The starting design is a helical minibinder of 71 residues that lies against the strands and loops of its target, an outer membrane beta-barrel protein from Silvanigrellaceae.

Target sequence: MKNCIFKTLTFLISIGSFSSIYAMVDIMGSGGYSNYPNFGSSNFKGWNAGAKVLVTDSPSTFDWVFGGGFRYENVKADNSDSGVSISSTITTFQLGGDIGFKIMPIKEISLYALGSLYIGVYNNYSNTITFNGFSGSVNPSINSNWNIGIGGTGLFNVTPDFGIGAGIYVARGAMSYSDTTSNGYTSKGSSGGYNIYNYNLVACYSF

Starting design: SEEPKEVAKIILEALRNGKSKKEIIEIMVEFEKQGILEKYPDLGYDVLRAAVYLIMFGDREEAIKIFESVV

Modelled complex:
Amino acid sequence: MKNCIFKTLTFLISIGSFSSIYAMVDIMGSGGYSNYPNFGSSNFKGWNAGAKVLVTDSPSTFDWVFGGGFRYENVKADNSDSGVSISSTITTFQLGGDIGFKIMPIKEISLYALGSLYIGVYNNYSNTITFNGFSGSVNPSINSNWNIGIGGTGLFNVTPDFGIGAGIYVARGAMSYSDTTSNGYTSKGSSGGYNIYNYNLVACYSF
Amino acid sequence: SEEPKEVAKIILEALRNGKSKKEIIEIMVEFEKQGILEKYPDLGYDVLRAAVYLIMFGDREEAIKIFESVV
């Protein structure tokens, strides 16, 4: 966790340093609902929170934007069948980049369309299983986790510097994992492709 | 000891013969009721792993490979 915070601060400082050459910086904070409806055979639901720094060339009605940020996601699924219950949690901290455009049809409204690539730099996949009286945890190691997607955000600009609104992110991800049996066999797996749907409230400060 | 291997073989044969997920889980629960998973904790852990692969991942083939490694 501390490593992820340091990496995030270093990443954001790097983007901020680049932006000192250009006129506009948008800092977005977001939080809301996350859904992985088809992760393996399971539907995971939970929440996410994050922030990103977006840089533009100049203030206008249409701007190209680029930047990056972080995203924390915590999603859960529960299943039971014939006396077995499994409670699963996926927790990720991701870093990534965004590129796209910003439109201000009027000064009170900002609209963003972004393509994004994010990589999990901390990933935890925890499974707690109970067979009546026998229970334990099965926590595969995550070898890779990434997603690529498209997002849209709409803001109402309360002031020239501050907007609030909502966003959606629709993505396709891939996760690979491994675990070792009692006999030394290394079980390898992949989620295959899985879909991510994030629905967020967004606040944005520009300077 | 051969008892964990015989248990794994029974579960493996059920998986290979196309028994339903529910039927496989019921076999696993029956062995748990007999106290076998507690008696042999390594087998118990492998049964838990296979259940995760079956129920959460939907990966019957990897569950098969887990028990193939035991027998």

All structures and outcomes here are model predictions, not experimental findings.

Binder helix 2 and the following loop cover target Val84, Phe131 and Phe134. Helix 3 crosses the strands, from target Ser182 past Ile129 and Val138 to Ser41, while helix 4 rests against target Thr181, Tyr185 and Ser187. Each design modifies the incumbent, the best design so far.

## Design 1

Met28Tyr+Tyr45Trp+Ile55Val alters two helices. Met28 lies against target Phe131, Tyr45 grazes target Ser137 and Val138, and Ile55 meets target Asn79, Val84 and Ile86. The result is far inferior by the score. The model cannot place this binder with confidence, so contacts offer no explanation and no single replacement can be blamed.

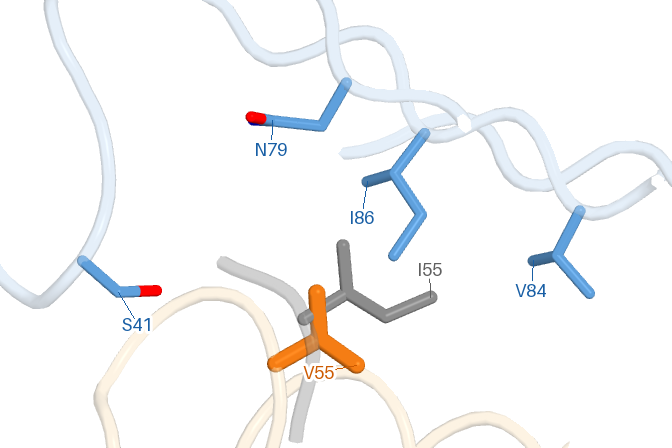
Ile55Val near target Asn79, Val84 and Ile86, with the old side chain gray, the new one orange and target residues blue. The close-ups each come from a single predicted structure, whose polar contacts are dashed; the discussion ignores those that don't recur across predictions.

## Design 2

Met28Arg+Phe57Gln+Glu62Tyr replaces a methionine on target Phe131, a ring on target Tyr125 and Tyr177, and a glutamate hydrogen-bonded to target Tyr185 and Ser187. By the model, this design is less likely to bind. Again no reliable pose emerges, and the three effects cannot be separated.

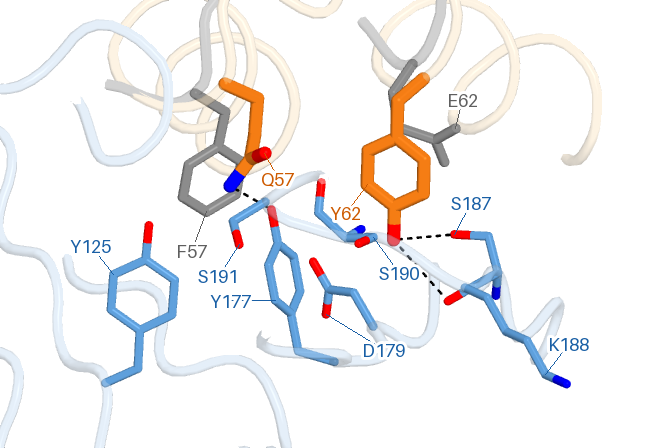
Glu62Tyr and Phe57Gln with target Tyr125, Tyr177 and Ser187.

## Design 3

Arg49Gln removes a charge from helix 3, where arginine forms a salt bridge with target Asp179 and touches target Val138 and Thr181. The design is superior by the score and becomes the incumbent. Gln49 hydrogen-bonds to Asp179, and the backbones of binder Ile55 and Met56 gain bonds to target Ser41. A shorter, neutral side chain may satisfy the aspartate while letting the helix settle differently.

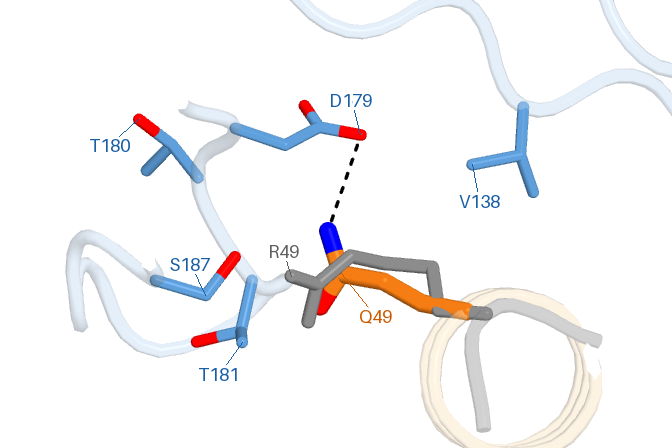
Arg49Gln with target Val138, Asp179 and Thr181.

## Design 4

Phe57Ile changes the end of helix 3, where the ring contacts target Phe39, Gly40, Tyr125 and Tyr177. The model makes this design far less likely to bind. Ile57 only brushes target Ser41 and Tyr177, the binder shifts, and its Leu37 and Glu38 leave target Phe134. In this sequence, the ring appears to help hold the pose.

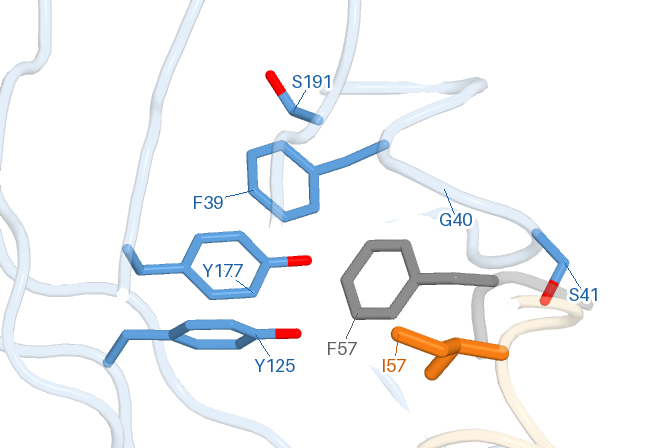
Phe57Ile with target Phe39, Ser41, Tyr125 and Tyr177.

## Design 5

Leu37Glu puts a charge in the loop after helix 2, where leucine leans on target Phe134. The score is essentially unchanged, and the incumbent stays. Glu37 keeps the contact, perhaps because its methylene groups can meet the ring while its carboxylate remains exposed.

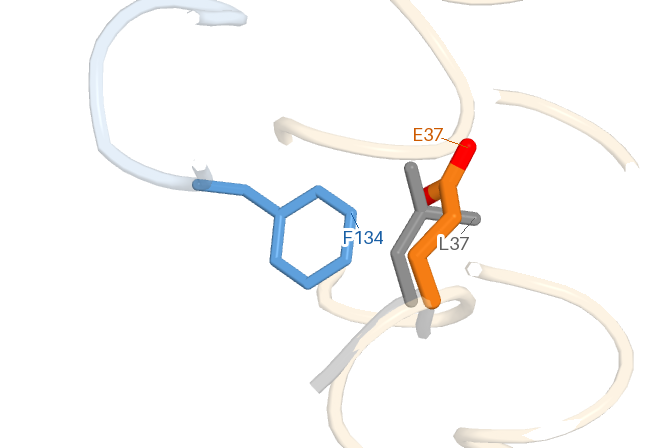
Leu37Glu beside target Phe134.

## Design 6

Gln49Leu+Tyr53His+Phe57Ile remodels helix 3. Gln49 bonds to target Asp179, Tyr53 touches target Tyr177 and bonds to Ser187, and Phe57 sits among the target's aromatic rings. By the score, the combination is inferior. The binder moves: Leu49 now meets target Ile129, Phe134 and Gly136, His53 bonds to target Tyr125, and the Ile57 backbone bonds to target Ser41. Losing the polar partner of Asp179 may encourage this shift, though that replacement is not tested alone.

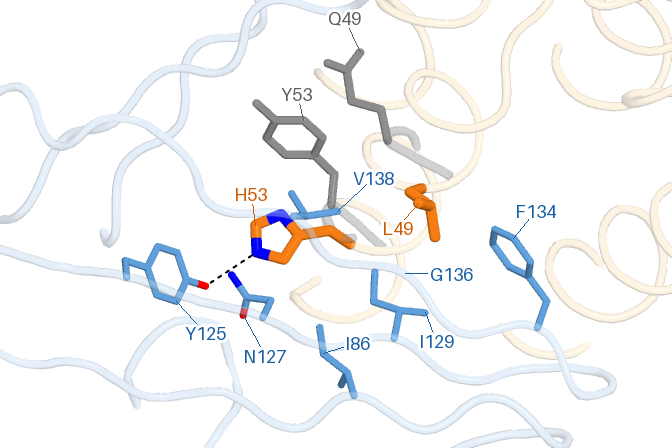
Tyr53His and Gln49Leu with target Tyr125, Ile129 and Phe134, the old binder superimposed on the new pose.

## Design 7

Ala51Met lengthens a small helix 3 side chain that touches target Phe131. This design is more likely to bind, by the model, and Met51 is carried forward with Gln49. Methionine reaches both Val84 and Phe131 of the target, probably filling space between these hydrophobic groups. Around Phe131, binder Leu37 gains contact as Met28 and Leu48 lose it.

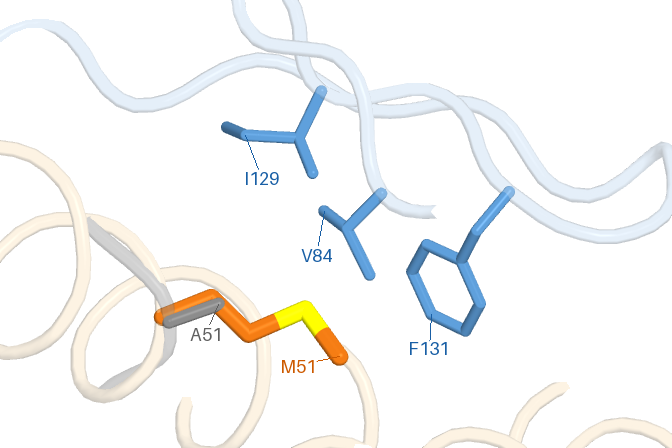
Ala51Met with target Val84, Ile129 and Phe131.

## Design 8

Lys21Asn+Glu32Leu+Lys33Arg changes helix 2. Lys21 forms a salt bridge with target Asp81, Glu32 lies against target Phe131 and Phe134, and Lys33 meets target Asn132. The design proves inferior by the score. Asn21 has no lasting contact, Leu32 keeps only Phe131, and Arg33 skims Asn132. Binder Leu37 also leaves both phenylalanines. The lost salt bridge and the reduced cover of these rings could each contribute.

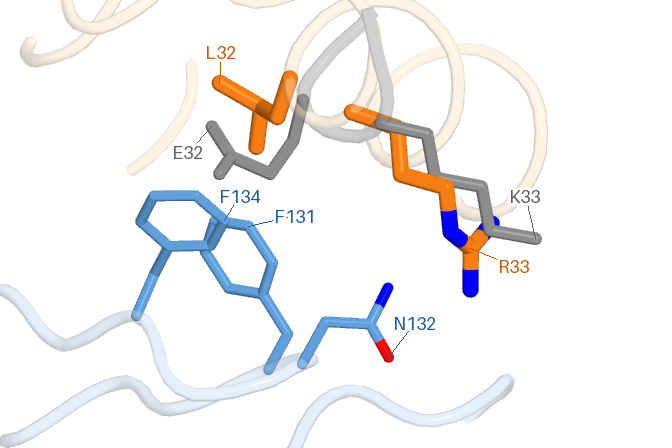
Glu32Leu and Lys33Arg with target Phe131, Asn132 and Phe134.

## Design 9

Lys21Leu changes only the lysine paired with target Asp81. Binding becomes less likely, by the model. Leu21 hardly reaches the aspartate and can offer it neither a charge nor a hydrogen bond, which suggests that this position needs a polar group.

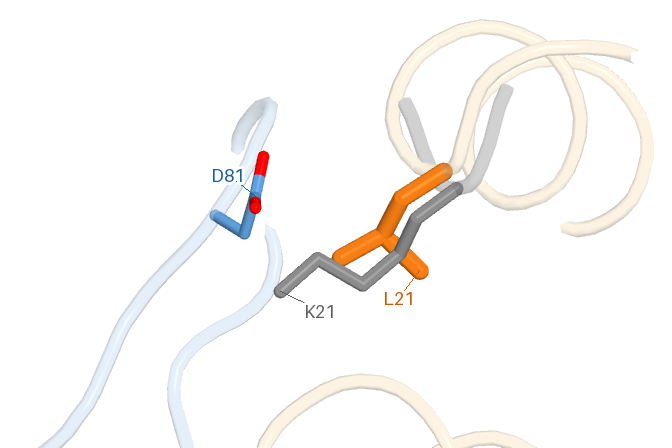
Lys21Leu beside target Asp81.

## Design 10

Ile66Phe places a ring on helix 4, where isoleucine rests against target Thr181 and Ser187. By the score, the design is far inferior. Phe66 keeps both neighbors and adds target Tyr185, but binder Gln49 loses its packing against target Asp179 and its bond to Ser187, and binder Leu37 leaves target Phe134. The larger side chain may disturb the fit beyond its own site.

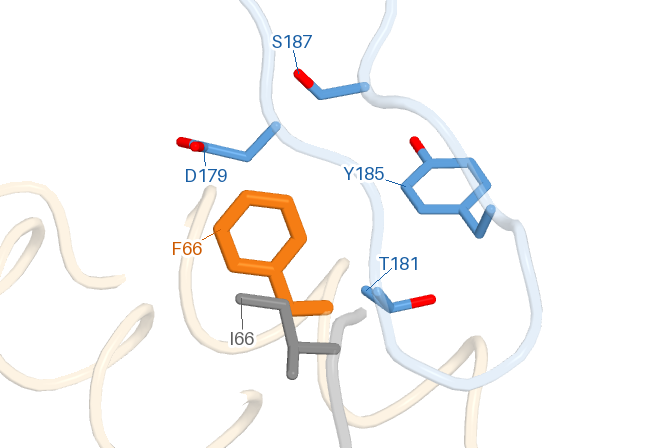
Ile66Phe with target Asp179, Thr181, Tyr185 and Ser187.

## Design 11

Phe57Ile returns, now in an incumbent containing Met51. The ring again contacts target Phe39, Gly40, Tyr125 and Tyr177. The design is superior by the score and becomes the incumbent. Ile57 touches target Tyr177 and its backbone hydrogen-bonds to target Ser41, while the backbones of binder Ile55 and Met56 gain bonds to target Asn79 and Ser42, respectively.

Only Met51 distinguishes this sequence from Design 4. It plausibly steadies the pose, so that a smaller residue at 57 lets the helix end approach the target loop without the binder slipping.

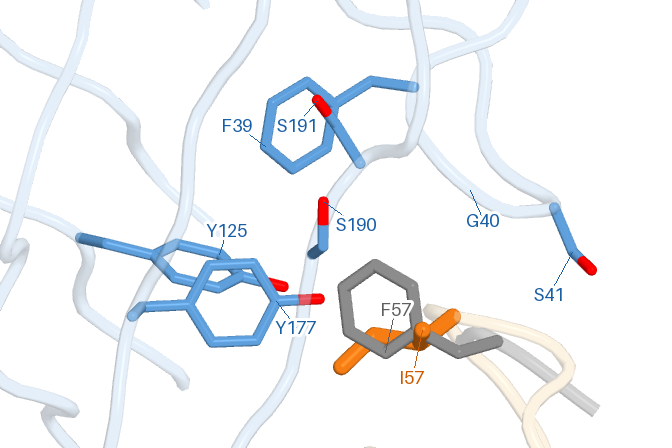
Phe57Ile with target Phe39, Gly40, Ser41 and Tyr177.

## Design 12

Glu32Gln neutralizes a side chain that lies on target Phe131 and Phe134 and hydrogen-bonds to target Asn132. The model finds binding about as likely as before, and Glu32 stays. Glutamine makes the same contacts, so shape and hydrogen bonding seem to matter more here than charge.

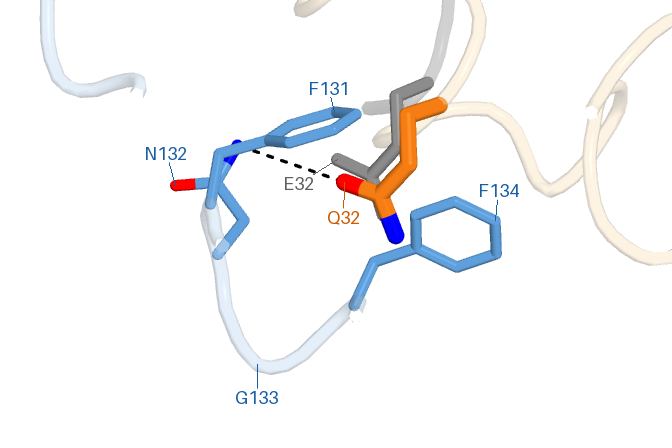
Glu32Gln with target Phe131, Asn132 and Phe134.

## Design 13

Ile25Met+Glu26Asn+Ser69Asn involves helices 2 and 4. Ile25 nestles against target Asp81, Ser82 and Val84, and Glu26 grazes Ser82. Ser69 touches target Tyr185 and bonds through its backbone to target Asn183. This combination is inferior by the score. Both asparagines preserve the earlier contacts, but Met25 keeps only Val84, and binder Ile55 loses its bond to target Asn79. Branched isoleucine may fit better at 25, although the replacement is not isolated.

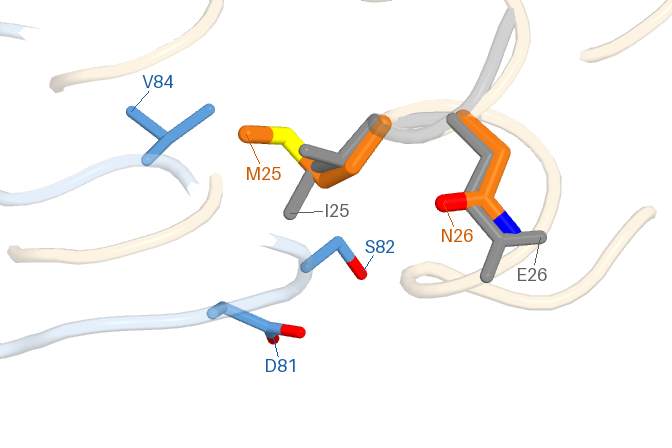
Ile25Met and Glu26Asn with target Asp81, Ser82 and Val84.

## Design 14

Lys21Gln+Gly44Ala+Tyr53His replaces the lysine paired with target Asp81, a helix 3 glycine without steady target contact, and a tyrosine that bonds to target Ser187 and touches Lys188. By the model, the design is more likely to bind, and all three replacements are kept. Gln21 hydrogen-bonds to Asp81, Ala44 lightly touches target Phe134, and His53 retains the Ser187 bond. Glutamine supplies a polar contact that neither asparagine nor leucine makes, and alanine may stabilize the helix, but the credit cannot be divided.

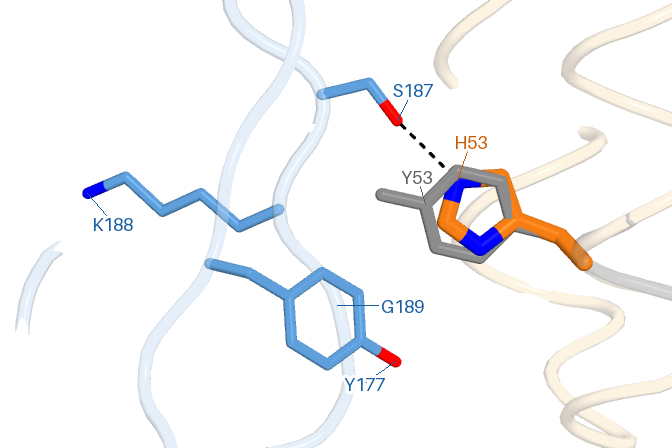
Tyr53His with target Tyr177, Ser187 and Lys188.

## Design 15

His53Phe exchanges the ring that hydrogen-bonds to target Ser187 for a nonpolar one. The two designs are about level by the score, so His53 remains. Phe53 lies against target Ser187, Lys188 and Gly189, while binder Gln49 gains a bond to Ser187 and Glu62 loses one. Added packing may offset the lost hydrogen bonding.

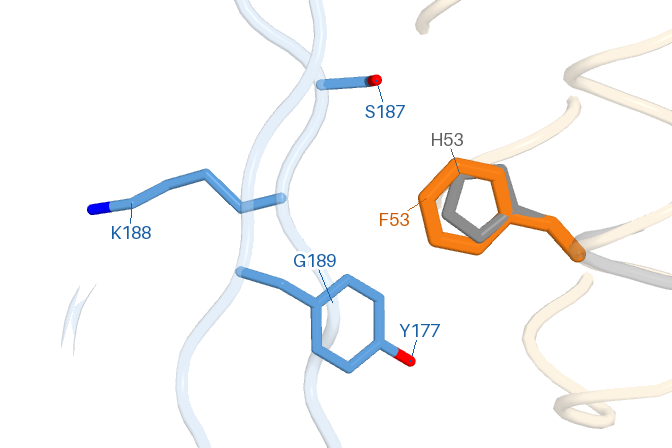
His53Phe with target Ser187, Lys188 and Gly189.

## The final design and what the target wants

The best design is Design 14, far superior to the start by the score and with a confidently predicted interface. It carries Lys21Gln+Gly44Ala+Arg49Gln+Ala51Met+Tyr53His+Phe57Ile.

Final sequence: SEEPKEVAKIILEALRNGKSQKEIIEIMVEFEKQGILEKYPDLAYDVLQAMVHLIMIGDREEAIKIFESVV

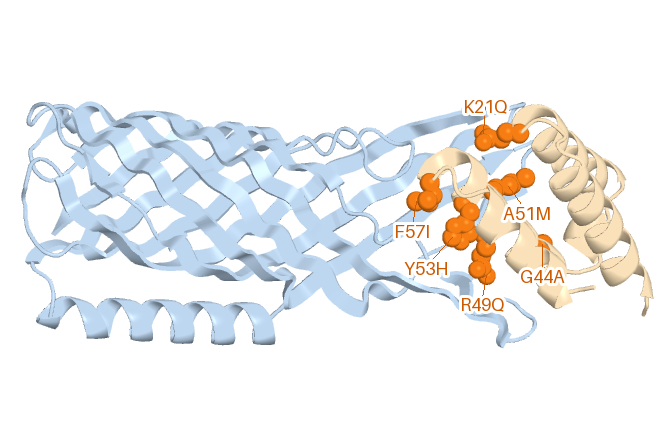
The final complex, with the target pale blue, the binder pale orange and side chains that differ from the start as orange spheres.

The predictions favor a hydrophobic center, with binder Ile25, Val29, Leu48, Met51, Val52, Ile55 and Met56 covering target Val84, Ile86, Ile129, Phe131, Phe134 and Val138. Position 51 does better with methionine's reach than with alanine. Around this center, they favor hydrogen-bond donors at binder positions 21 and 49, facing target Asp81 and Asp179, and neutral glutamine serves at both. Binder Asp46 and Glu62 add bonds to target Ser182, Tyr185 and Ser187. The end of helix 3 bonds through its backbone to target Ser41 and Ser42, with isoleucine preferred at 57 only once Met51 is present.

The model tolerates glutamine at binder position 32, glutamate at 37, and either histidine or phenylalanine at 53. It argues against leucine opposite target Asp81, a bulky ring at binder position 66, and trading the ring at 57 for isoleucine while position 51 is still alanine.